# Designing an antibody Fv against a UspA domain protein

The target is a UspA domain-containing protein from a Moraxellaceae bacterium. Its binding site spans two helical stretches and neighbouring loops, where acidic residues border a hydrophobic patch.

Target sequence: MNNISVAVDFSTCTPSIVDHALTLAKAIDSKIHLVHVVGANVDTKGRFRLGTEEEFPEAKDELRQLVNYLHDAGVEADSAVVEGSPALSIVHEAEHADSDFILMGTHGHSLVGGALMGSASQGVLRQSSIPVYFVPVKD

Starting Fv: VH: QVQLVQSGAEVKKPGSSVKVSCKASGYSFRFSKIHWVRQAPGQGLEWIGWIIRYFKKEEYNEKFKGKATITADESTNTAYMELSSLRSEDTAVYYCARREDYHYLAYWGQGTLVTVSS VL: DIQMTQSPSTLSASVGDRVTITCRSSQSIKPSPYSPTLEWYQQKPGKAPKLLIYKFSNLQSGVPARFSGSGSGTEFTLTISSLQPDDFATYYCFQSYSKSLTFGQGTKVEVK

Predicted complex (target, then binder):
């Protein structure tokens, strides 16, 4: 079974990104691994860590509801909250989950005028050896 | 803990409308699937529909299309169900309920009695 | 739409009896490892329904072990192995397999 890691930031664009992931996952018989990165506590080497059971309860509950949405649509899904730098954490988590693809938006919370891609998406593009599916987002 | 608190009982005349509220506590309201279920006096349960505010998606039981309108306001963590063109057959207790993991309709509101009489 | 038909509609029983309630679906309901597809609810007068069984046979936390669920395809059963005073209530099956969700019409378990 294929596996798609999907980066989510809980922006207004996240529903579109998740729905694209859902469509793709159904088409290729894939499960979905939702990833949310919290960027506050990165060690001096930029390493990421998985949040403990008691850390980030709001983000974990929000991811759980997105997993429920995917399950209701008939797609196997799970999620992780990871702490670290966004691009590195997304790539490392996708590698840890043995993902075939990373799926993410081209931009995060805000679009910088004139920019083609946000910093997290640019970082993933530069760092990933896993194929990346970018969903264009407009704002 | 997730709690669903509904608005109080309503007495309405035929032909009017009513809007029942369901205020949710806890995380993730805008991401959650909120269901509405009715129960006429002495009758069984009927599913009306659901809403997920974050995805801007709703689904209705065909029987209630045109009768019920489900909405949500994420700023107040409140789901609403409006019934239009009320008839005596619309007299029922109306419940809201929230999905939890593998436990469909795990959290229920206390119910709102809507009575339609002339 | 998947129609859910319960039998019996009413059941008179005494404390200690074994009670079996049957629910039949108009279409096959296939297992899903990821979502609830068939559930059983208990309802007492003036109260909201309470989940008993999810995913055909899984017992909800806090529900007594005398409750069990079974079945597959189009026929499903709820069993109460030894009826207790707290078990006089109305029971509903519920399917979430299709896009339009449906309850059975209910089975009232009442004192003989």

All structures and binding changes here are computed, not measured. Numbering runs sequentially along each chain, without an antibody scheme.

At the start, heavy-chain Y54 and F55 cover the patch around target P15 and L66. Heavy-chain K33 and R99 form salt bridges with target D72, while heavy-chain E100 and D101 pair with target R64.

## Heavy-chain R99H/E100N/Y102N/Y104K

Versus the starting baseline, R99H/E100N/Y102N/Y104K is predicted to be the weaker binder. Heavy-chain H99 loses the salt bridge to target D72, and heavy-chain N100 loses the one to target R64. Heavy-chain positions 102 and 104 have little contact before or after, so the lost charge pairs are the likelier cause.

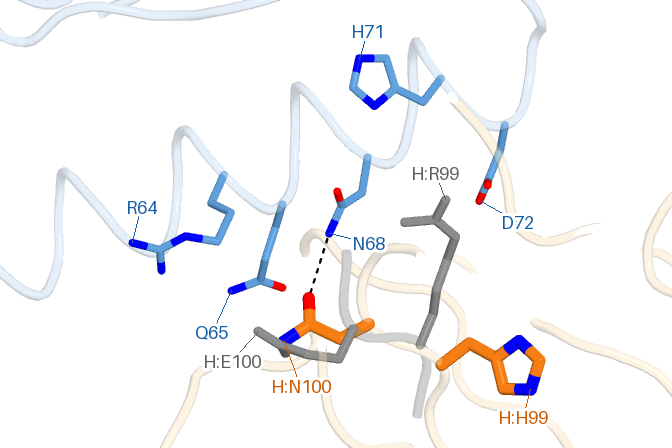
Heavy-chain R99H/E100N near target R64, N68 and D72, with old side chains gray, new ones orange and target residues blue. Only one of the repeated predictions is pictured each time, with dashes for its possible hydrogen bonds; a bond that most other predictions lack is treated as absent in the text.

## Heavy-chain S28P/R30N/E100D/D101S

If S28P/R30N/E100D/D101S is introduced, predicted binding is severely impaired. Proline lacks the hydroxyl and backbone NH of heavy-chain S28, and the hydrogen bonds to target D61 and E62 disappear. Heavy-chain N30 drops arginine's bond to the target F10 backbone, and both salt bridges to target R64 go too.

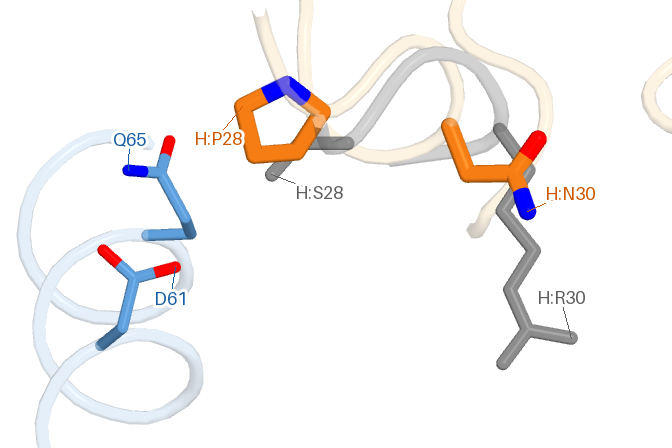
Heavy-chain S28P/R30N near target D61 and Q65, with the old binder overlaid on the new pose.

## Heavy-chain S28G/K33Y/R99Y and light-chain S35L

In the model, S28G/K33Y/R99Y with S35L looks like a long step backward. No reliable bound arrangement emerges, so the new contacts are unknown. The tyrosines replace both positive partners of target D72, a plausible cause, while glycine removes a hydroxyl near target D61.

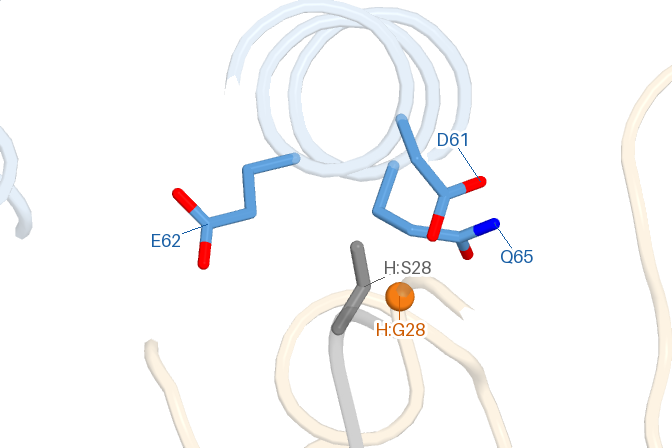
Heavy-chain S28G near target D61, E62 and Q65, overlaid on the earlier pose.

## Heavy-chain K33R/E100G

The computed outcome for K33R/E100G, relative to the baseline, is a gain. Heavy-chain R33 keeps the salt bridge to target D72, which heavy-chain Y104 now also contacts. Heavy-chain G100 gives up a bridge to target R64 and only grazes target N68. Arginine's broad charged group may suit the carboxylate better, or glycine may relax the loop; neither is tested alone. This design becomes the baseline.

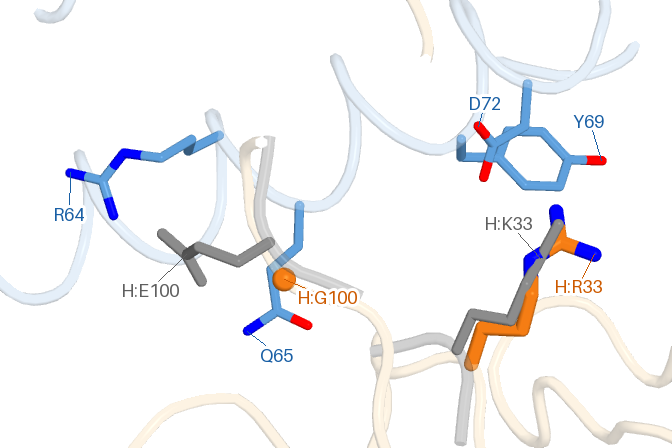
Heavy-chain K33R/E100G with target R64, Q65, Y69 and D72.

## Heavy-chain Y27K/S32A/R33L and light-chain S35N

The predicted binding change for Y27K/S32A/R33L with S35N is a decrease. Heavy-chain K27 gains a salt bridge to target D61, and light-chain N35 bonds to the target D72 backbone. These apparently cannot offset the nonpolar replacements: heavy-chain L33 loses the bridge to target D72, and heavy-chain A32 the hydrogen bond to target Q65.

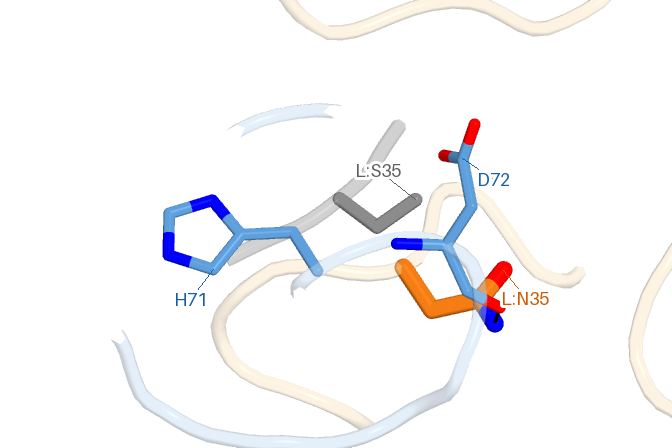
Light-chain S35N beside target H71 and D72.

## Heavy-chain R30Y/S32G/R33Q/D101L

After R30Y/S32G/R33Q/D101L, the interface is expected to be far less stable. The model cannot place this Fv with confidence. The replaced residues hydrogen-bond to target F10, Q65 and N68 and pair with target D72 and R64, so losing that polar network probably matters.

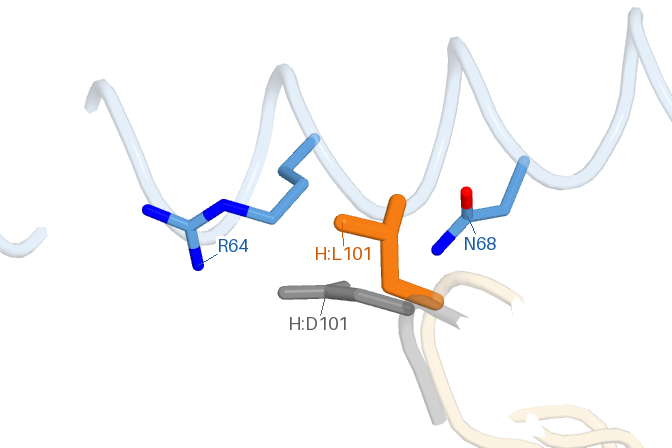
Heavy-chain D101L near target R64 and N68, overlaid on the earlier pose.

## Heavy-chain Y54G

Versus the baseline, Y54G is predicted to be the stronger binder. The tyrosine bonds to the backbone of target F10 and S11 and rests against target T14, P15 and L66, whereas glycine merely brushes P15. Heavy-chain F31 shifts its contacts from target F10 to T14 and P15. Removing the ring may relieve crowding and let this neighbour settle. The mutation is carried forward.

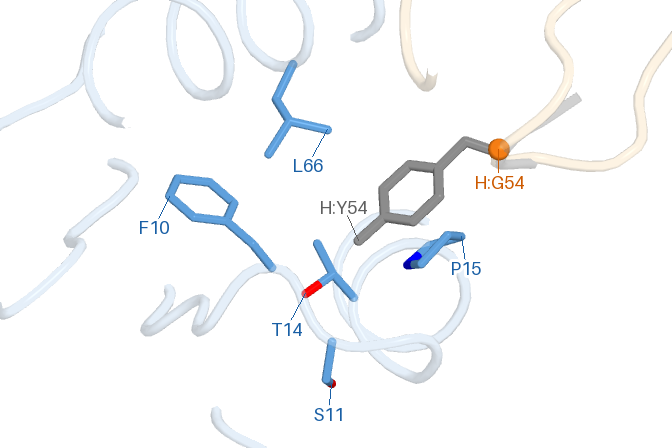
Heavy-chain Y54G with target F10, S11, T14, P15 and L66.

## Light-chain S35R

If S35R is introduced, predicted binding is essentially unchanged. Serine only skims target H71 and D72, while arginine lies against D72 and bonds to its backbone. It forms no salt bridge, perhaps because heavy-chain R33 and R99 already engage that carboxylate. The baseline keeps serine.

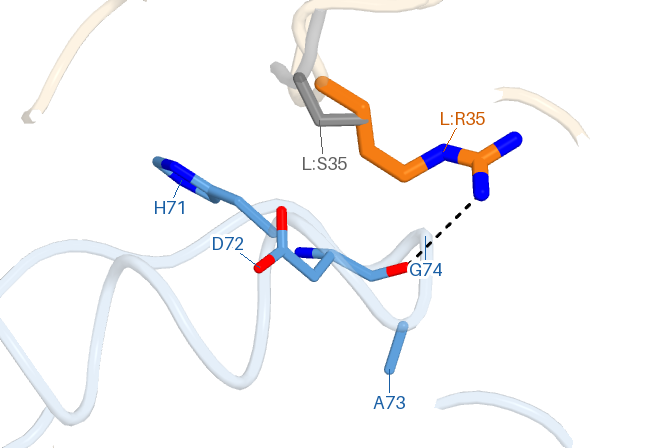
Light-chain S35R beside target H71, D72, A73 and G74.

## Heavy-chain S28G/S32K/G54Y/R99Y

As modelled, S28G/S32K/G54Y/R99Y looks like a major setback. Without a dependable pose, the reasons are inferred. The design undoes the favorable heavy-chain Y54G, puts a long lysine near target Q65, and removes the arginine that links target N68 and D72.

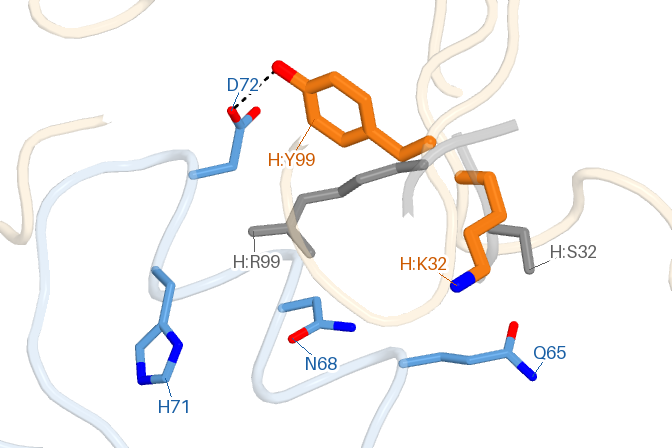
Heavy-chain S32K/R99Y with target Q65, N68, H71 and D72.

## Heavy-chain Y27S/R30S/R33K/I52P

The computed outcome for Y27S/R30S/R33K/I52P is a large loss against the baseline. The bound geometry is uncertain. Serine cannot reproduce the bridge from heavy-chain R30 to target E62, and proline may distort the backbone where heavy-chain I52 meets target Y69. Heavy-chain K33 pairs with target D72 in the starting design, making it a less likely main cause.

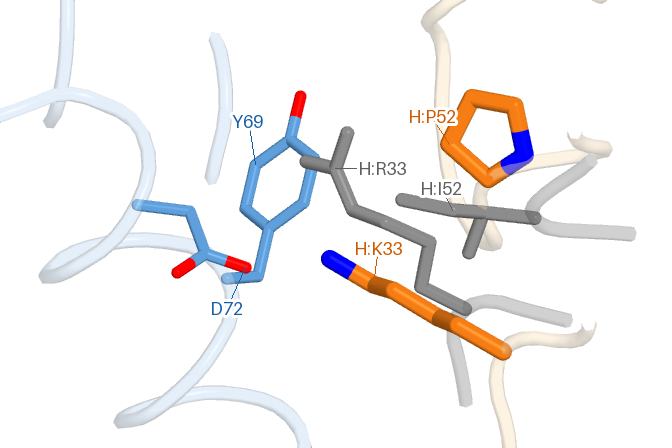
Heavy-chain R33K/I52P near target Y69 and D72, overlaid on the earlier pose.

## Heavy-chain S28R/F55Y/R99V and light-chain Y34A

For S28R/F55Y/R99V with Y34A, predicted binding drops sharply. No convincing complex results. Valine removes a positive partner of target D72, and alanine removes the ring lying against target H71 and E76. Heavy-chain F55Y also adds a hydroxyl at the hydrophobic patch, but the individual effects cannot be separated.

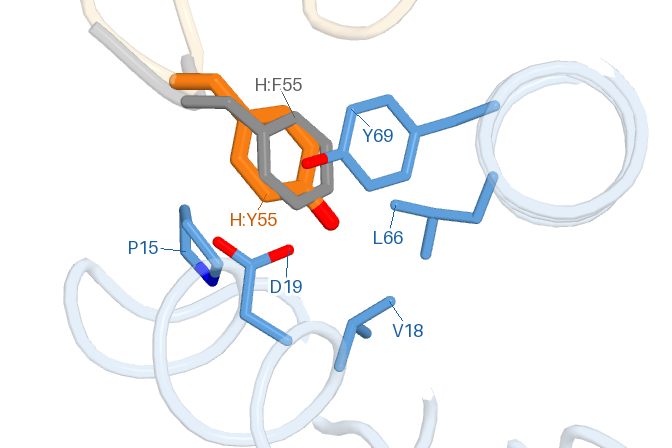
Heavy-chain F55Y with target P15, V18, D19, L66 and Y69.

## Heavy-chain R30T/F31Y and light-chain Y34L/S35R

After R30T/F31Y with Y34L/S35R, the interface is expected to be more stable. Heavy-chain T30 gives up arginine's links to target F10 and E62, but the backbones of heavy-chain S28, T30 and Y31 now all bond to target Q65. Heavy-chain Y31 keeps phenylalanine's packing and also reaches target F10.

Light-chain L34 trades tyrosine's hydrogen bonds for wider packing across target H71, G74, V75 and E76. Light-chain R35 rests on target D72, though its neutral result alone suggests that the gain arises elsewhere. All four mutations enter the baseline.

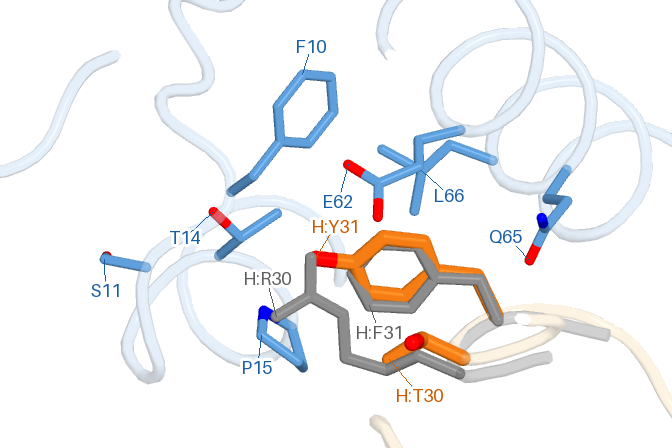
Heavy-chain R30T/F31Y with target F10, T14, P15, E62, Q65 and L66.

## Heavy-chain F29V/S32H/R98Y and light-chain L34F

Versus the baseline, F29V/S32H/R98Y with L34F is predicted to bind much more weakly. Heavy-chain H32 loses serine's hydrogen bonds to target Q65, and heavy-chain S28 loses its bond there too. Histidine may be too bulky, or the mutations at heavy-chain 29 and 98, which scarcely meet the target, may reshape the loop. Light-chain F34 keeps leucine's contacts.

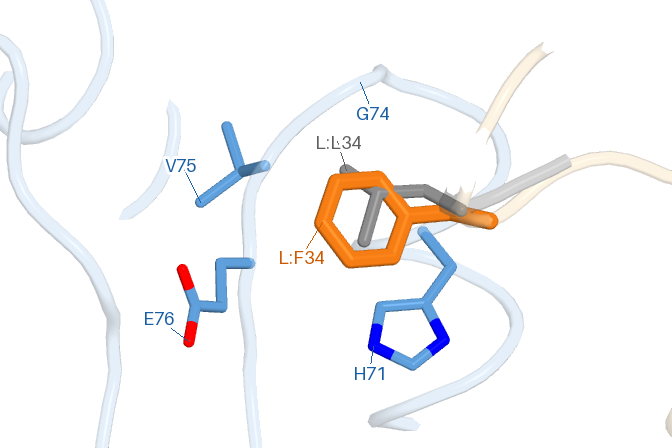
Light-chain L34F with target H71, G74, V75 and E76.

## Heavy-chain Y27R/Y31F/S32T/F55I

If Y27R/Y31F/S32T/F55I is introduced, computed binding suffers badly. Heavy-chain I55 still touches target P15 and Y69 but loses V18, D19 and L66. Heavy-chain R27 loses target P57 and E58, and heavy-chain F31 loses target T14 and P15. Heavy-chain T32 preserves the bonds to target Q65, so reduced aromatic packing is the likelier explanation.

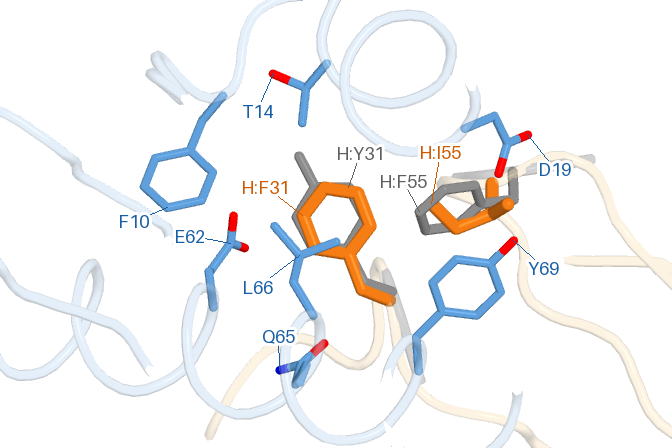
Heavy-chain Y31F/F55I with target F10, T14, D19, E62, Q65, L66 and Y69.

## Heavy-chain R30T/F31Y/K33R/Y54G/E100G and light-chain Y34L/S35R

The best design combines these mutations and is predicted to bind far better than the start, in a confidently modelled complex.

Final Fv: VH: QVQLVQSGAEVKKPGSSVKVSCKASGYSFTYSRIHWVRQAPGQGLEWIGWIIRGFKKEEYNEKFKGKATITADESTNTAYMELSSLRSEDTAVYYCARRGDYHYLAYWGQGTLVTVSS VL: DIQMTQSPSTLSASVGDRVTITCRSSQSIKPSPLRPTLEWYQQKPGKAPKLLIYKFSNLQSGVPARFSGSGSGTEFTLTISSLQPDDFATYYCFQSYSKSLTFGQGTKVEVK

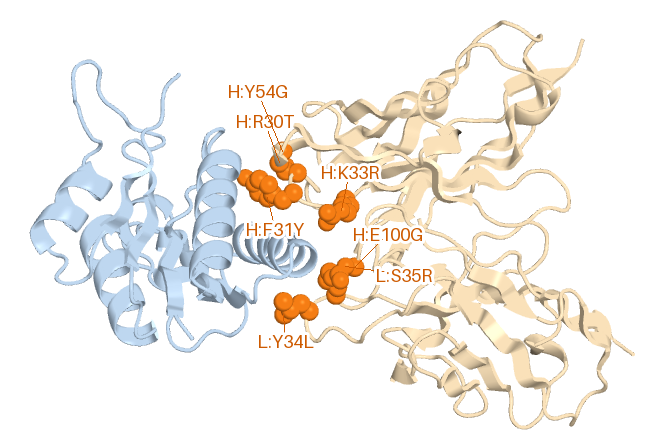
The final complex, with the target pale blue, the binder pale orange and side chains changed from the start as orange spheres.

## What the target wants

The predictions favor aromatic rings at heavy-chain 31 and 55 over the patch around target P15 and L66, with glycine rather than tyrosine at heavy-chain 54. Heavy-chain Y27 and I52 extend the packing. Target Q65 is held by the CDR-H1 backbone and a small hydroxyl residue at heavy-chain 32, while light-chain L34 covers the target loop beyond H71.

They also favor matched charges: heavy-chain R33 and R99 for target D72, heavy-chain K57 for target D19, and heavy-chain D101 for target R64. The acid at heavy-chain 100 appears dispensable.

Designs fare worse in the predictions when they remove the charge at heavy-chain 33, 99 or 101, put a bulky residue at 32, replace F55, or add proline at 28 or 52. These warnings come from combined mutations, so each remains an inference.